# Minibinder design against a Clp R domain-containing protein

The target was a Clp R domain-containing protein from Arthrobacter.

Target sequence: MFERFAPSARETVTSAVHEAQIRGDRRIGTDHLFIGMLHDQEIVDALGVTLRHALDVDADLDSTALRAIGLNISGAASAWSTPPRMSRTAFSTGAKNVMRSALATAVASHSGTIKVHHIAVALLRLKAPDPAAALAAGLGIDATEAIAKLTRSEAA

Starting minibinder: QRYPDFEDYMDLFAEMAEWLIEIAREQGLSESERRRIASDFMRDPSEMEEDYMRIQRRREERR

Predicted starting complex, target first:
């Protein structure tokens, strides 16, 4: 029986929305979800990176030659930032698909609850040129190793 | 110079809650399971406003 959505998973989504709003982004993308999950200390510990480090890497991606890659992928609106205070923002298709994958993983593992590490696994499976994949690569994260850590933790 | 509209902020979360219900239905979850997932994701409007205002205040306090 599956019936719950964990507080830390909700905070991941909340934090992603806030990050997109701070930047004036029209879409909440996979990069925002990635940053959002780093508010959870278990994720920080498993990935070996911090929220501050990820924000620094994300800023460098925006300001360097890698910015051209980010401008042409999805979330291109984030690099082109419309005026702050977008009257309406929306989750990108990629962000919605991450949530679909997270729920499917939680169901398949008989978790009964959508947890932050289900979202993290979904994000870590994304490939270039996805914004979250670019951020993970910039952080030096070994996605296969990180996924293994997160799934071992759940199986305990 | 303006903070995002709180009502648009709430609508965004409601849209994700509706999405969660739909993808839970795709997985074959019952109506009660889907409702509980969405309820856990959504908060009472006054709690959501408090979170929203707390974040805006923290941003103003930073450089």
């Amino acid at each position: 029986m599956f019936e719950r959505f964990a507080p830390s998973a909700r905070e991941t989504v909340t934090s992603a929305v806030h990050e997109a709003q701070i930047r004036g982004d029209r879409r909440i993308g996979t990069d925002h979800l990635f940053i959002g999950m780093l508010h959870d200390q278990e994720i920080v510990d498993a990935l070996g990176v911090t929220l501050r480090h990820a924000l620094d890497v994300d800023a460098d991606l925006d300001s360097t030659a890698l910015r051209a890659i980010g401008l042409n992928i999805s979330g291109a609106a984030s690099a082109w930032s419309t005026p702050p205070r977008m009257s309406r923002t929306a989750f990108s298709t990629g962000a919605k698909n991450v949530m679909r994958s997270a729920l499917a993983t939680a169901v398949a593992s008989h978790s009964g609850t959508i947890k932050v590490h289900h979202i993290a696994v979904a994000l870590l499976r994304l490939k270039a040129p996805d914004p979250a994949a670019a951020l993970a690569a910039g952080l030096g994260i070994d996605a296969t190793e990180a996924i293994a850590k997160l799934t071992r933790s759940e199986a305990a | 110079q303006r903070y995002p509209d709180f009502e648009d902020y709430m609508d965004l979360f409601a849209e994700m809650a509706e999405w969660l219900i739909e993808i839970a239905r795709e997985q074959g979850l019952s109506e009660s399971e889907r409702r509980r997932i969405a309820s856990d994701f959504m908060r009472d409007p006054s709690e959501m406003e408090e979170d929203y205002m707390r974040i805006q205040r923290r941003r103003e306090e930073r450089r």

All structures and binding changes reported here were computational predictions, not experimental observations.

## The first helix and its surroundings

The first round evaluated D11L/L12E/R43V/I55T, which was predicted to bind far more weakly than the parent, the best design so far. No reliable pose emerged. Binder D11 had formed a salt bridge with target R88, and L12 had rested against target V17, I28, A90 and F91. Charge in that greasy patch may have been costly, but no mutation was isolated.

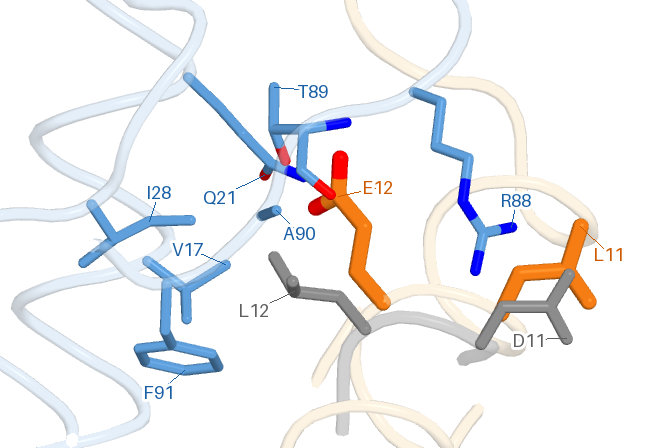
Binder L12E and D11L, laid onto the parent's pose near target V17, R88 and F91, with old side chains gray, new ones orange and target residues blue. These views use one predicted model apiece and draw its polar contacts as dashes; the discussion ignores those that don't recur across predictions.

The R2E variant was predicted to bind worse. Neither side chain at this loop position held a steady contact, leaving the result without a direct explanation. Elsewhere, binder Y9 lost its hydrogen bond to target H18, and binder E15 switched its salt bridge from target R88 to K96.

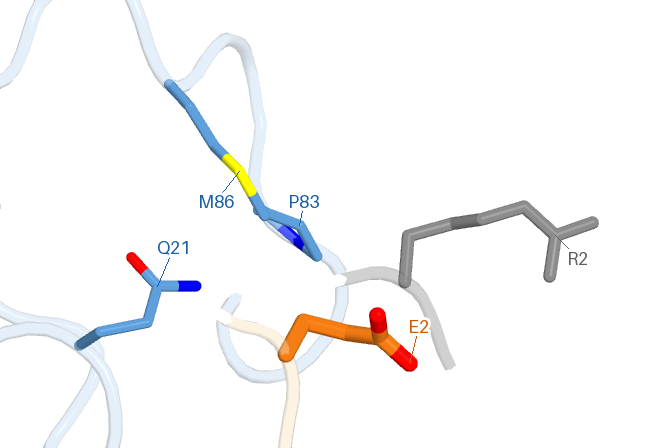
R2E near target Q21, P83 and M86, with the old binder laid onto the new pose.

With F13E/E33Q/R36Q/I55F, the modelled interaction was severely undermined. The binder shifted: position 13 left target T14 and V17 to pair with R100, and position 55 moved from target H18 to A104. The second-helix contacts with target F2 and R4 disappeared, suggesting that the original fit had been disrupted.

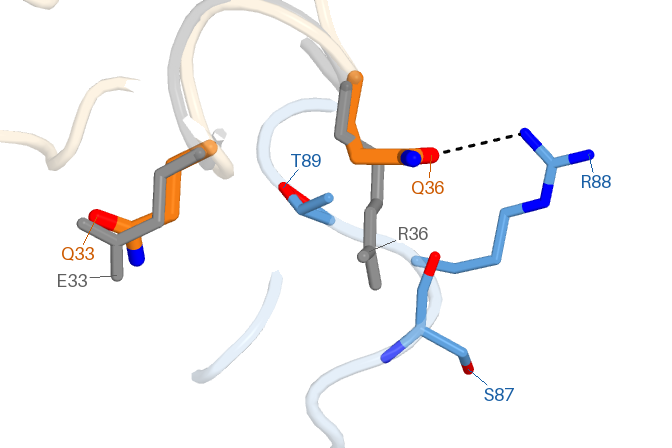
R36Q and E33Q near target S87, R88 and T89, with the old binder laid onto the new pose.

## The target surface around H18

R59K was expected to bind about as strongly as the parent and was not retained. Lysine, also long and positive, lay against target I22 as arginine had. The Y9 hydrogen bond and the E15 bridge to target R88 vanished here too, so their loss probably did not explain the R2E result.

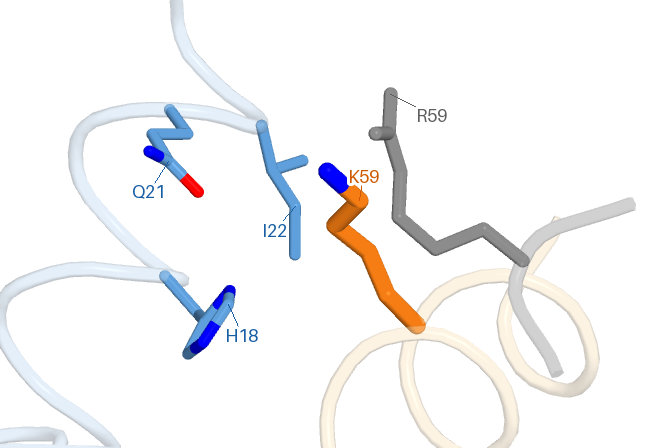
R59K beside target H18, Q21 and I22.

The Y9S variant was predicted to bind far worse and yielded no dependable pose. On the first helix, tyrosine had covered target V17 and Q21 and hydrogen-bonded to H18. Serine kept a hydroxyl but lacked the ring's reach and surface, which were probably what mattered.

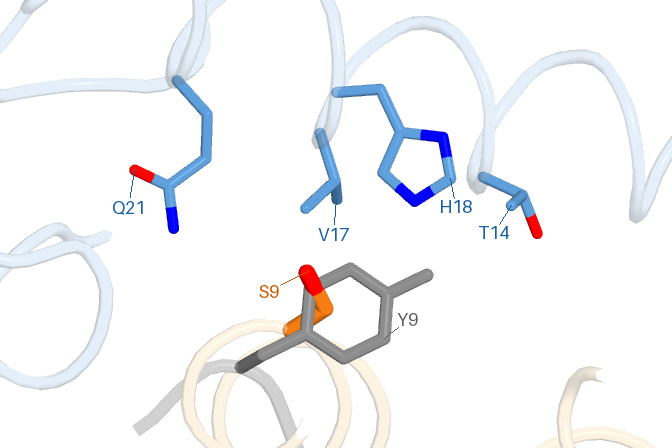
Y9S beside target T14, V17, H18 and Q21.

## The target's two flanking loops

Q1Y/L12V/E15M/L29Y greatly weakened the computed interaction, leaving no convincing pose. Binder loop residues Q1 and L29 had made no lasting contacts. Valine shortened the side chain facing target A90 and F91, and methionine removed the charge paired with target R88, but their separate effects were unresolved.

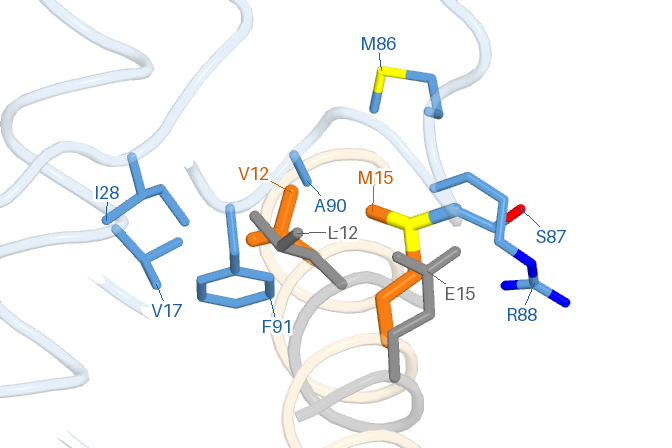
L12V and E15M near target V17, R88, A90 and F91.

The next round evaluated P4Y/D8Y/A24I/R36F, predicted to bind far more weakly than the parent. Binder D8 had touched target S87, A24 had grazed L103, and R36 had lain along R4. Every replacement added a bulky nonpolar or aromatic group, so crowding was plausible, although no trustworthy pose was available to show it.

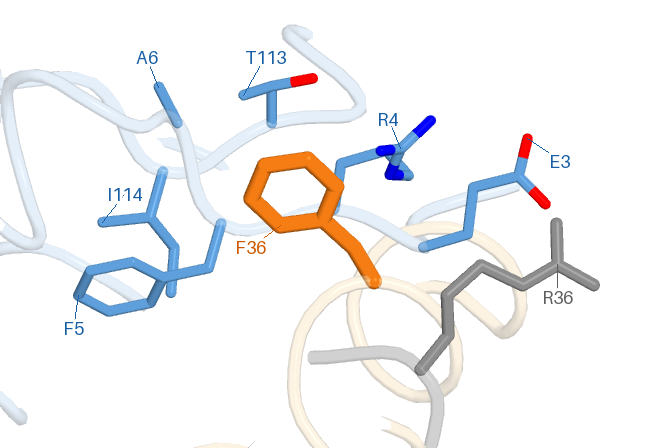
R36F, laid onto the parent's pose near target E3, R4 and F5.

## The hydrophobic face of the first helix

The F13D/L20H variant was predicted to bind far worse and could not be placed reliably. Binder F13 had packed against target T14 and V17, and L20 against target F5. Burying charged or polar groups there would cost hydration, which may explain the loss.

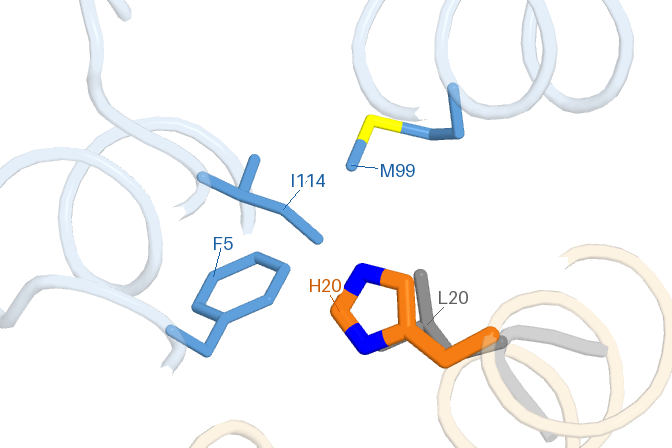
L20H, laid onto the parent's pose near target F5, M99 and I114.

L12S reinforced the modelled interaction, and this variant became the parent. Serine kept the contact with target V17, gave up those with I28, A90 and F91, and hydrogen-bonded to the backbone of target T89. Binder E15 also gained a salt bridge to target K96. A small, neutral hydrogen-bond partner apparently suited this loop edge better than leucine.

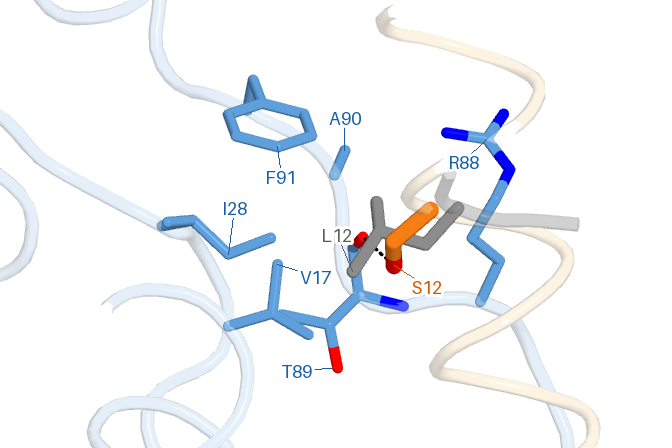
L12S beside target V17, T89, A90 and F91.

## Contacts across the helical bundle

Q27S/I37V/E47R/I55T was predicted to bind far more weakly than the new parent, with no credible pose. It shortened side chains touching target L103, A104 and V107 (binder Q27), F2 (binder I37), and E11 and H18 (binder I55). It also put a like charge where binder E47 had paired with target R10. Any of these changes could have contributed.

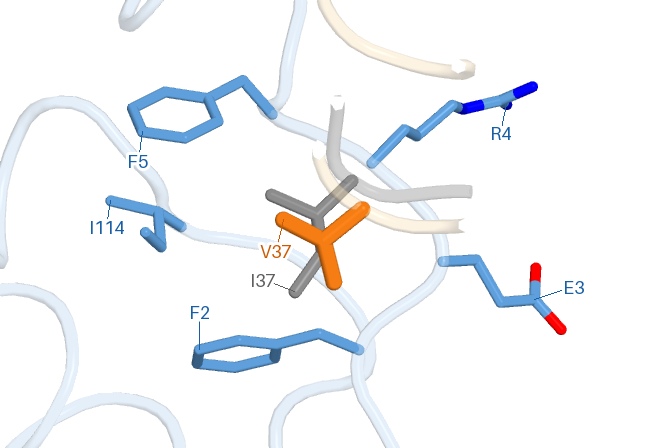
I37V near target F2, R4 and F5.

The Y9F/F13L variant was predicted to bind better and was carried forward. Binder F9 lost tyrosine's hydrogen bond to target T14 but packed against T14, V17 and H18. The smaller binder L13 retained target T14 and V17 while releasing R10 and V13, and binder R54 gained a salt bridge to target E11. The pair may have fitted this surface more comfortably, though neither mutation could be credited alone.

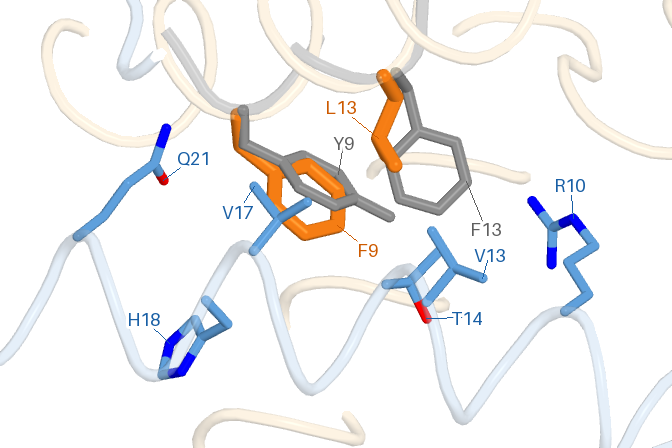
Y9F and F13L beside target T14, V17 and H18.

## The target surface from R88 to L103

I23V undermined the computed interaction. Valine, one carbon shorter, still touched target R100 and L103 but no longer reached M99, and binder Q27 lost target V107. This part of the first helix seemed to need isoleucine's reach.

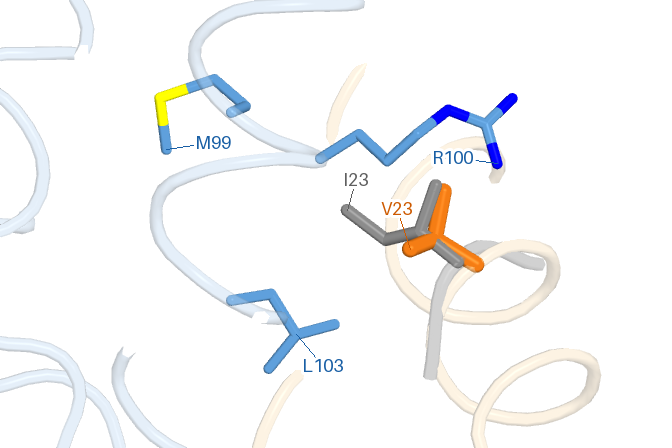
I23V beside target M99, R100 and L103.

P4A/D11A was expected to bind as strongly as the parent and was set aside. Binder loop position 4 had no steady partner before or after, and A11 leaned on target R88 as D11 had. The aspartate's charge appeared dispensable.

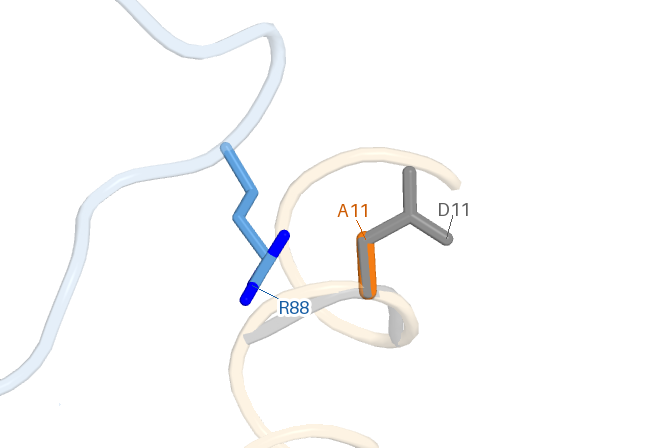
D11A beside target R88.

The E15A variant was predicted to bind about the same, and the parent was kept. Binder E15 had made salt bridges to target R88 and K96 and a hydrogen bond to the F91 backbone, whereas alanine held no steady contact. Those bonds may have only just repaid the cost of drawing glutamate out of water.

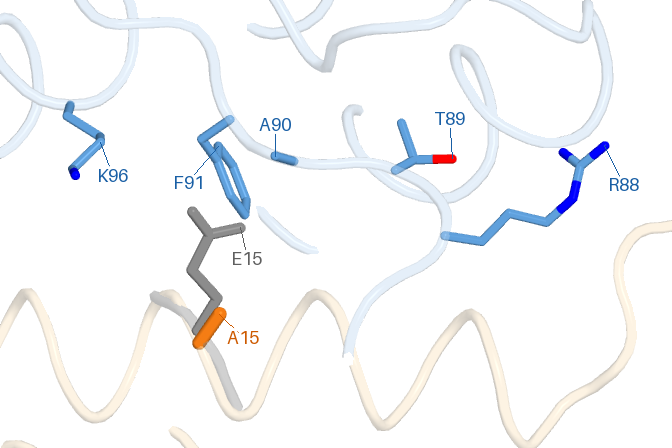
E15A near target R88, F91 and K96.

M16E severely undermined the modelled interaction. Methionine had nestled against target F91 and M99. Glutamate left M99, packed against target I28, A90 and F91, and hydrogen-bonded to the A90 and F91 backbone, while binder S12 and L13 lost target V17. The new bonds probably could not offset a charge among nonpolar side chains.

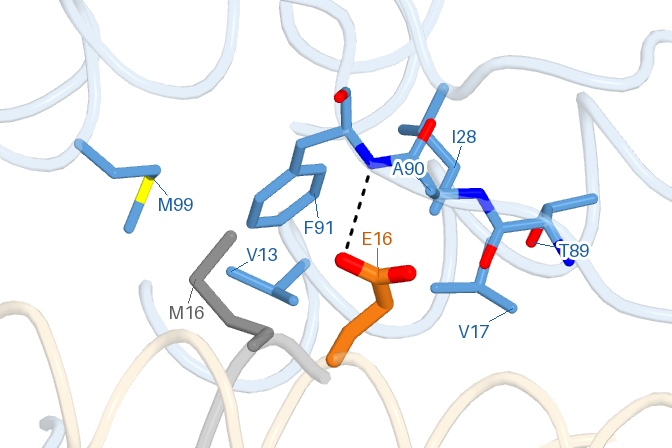
M16E among target I28, A90, F91 and M99.

## The rim and centre of the interface

The next round evaluated D5G/D8A/L20M/I55L, which was predicted to bind more strongly than the parent and replaced it. A backbone hydrogen bond to target Q21 passed from binder position 8 to G5, while A8 settled against target M86 and S87. The longer binder M20 kept target F5 and added M99. Binder L55 preserved the contacts with target T14, S15 and H18. Broader nonpolar packing may have helped, but the contributions were not separated.

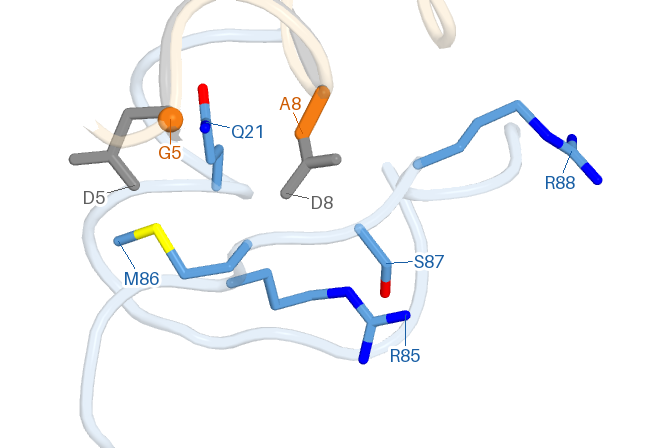
D8A and D5G near target Q21, M86 and S87.

## The interface as a whole

The best design combined D5G/D8A/Y9F/L12S/F13L/L20M/I55L. It had a confidently modelled interface and was predicted to bind far better than the starting binder.

Best design: QRYPGFEAFMDSLAEMAEWMIEIAREQGLSESERRRIASDFMRDPSEMEEDYMRLQRRREERR

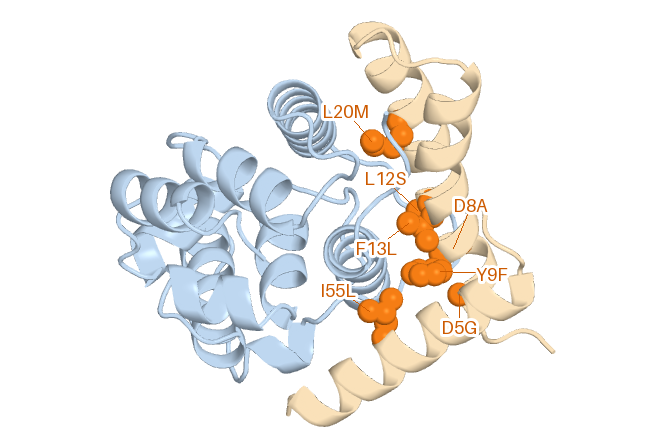
The final complex, with the target pale blue, the binder pale orange and side chains that differ from the start as orange spheres.

The predictions favored a largely nonpolar first-helix face: a ring at binder position 9 and leucine at 13 against target T14 and V17, methionines at 16 and 20 around target M99, and isoleucine at 23 reaching M99 and L103. At position 12 they favored serine, bonded to the target T89 backbone. G5, A8, L55, F9, L13 and M20 were supported only in combination. Binder W19, I37, D40 and F41 also lined the interface, but their individual importance went untested.

Acidic residues at binder positions 11 and 15 appeared optional, and lysine could replace arginine at 59. The changes to avoid were a small side chain at 9, a shorter one at 23, and negative charge at 16 or, less clearly, at 2, 12 and 13.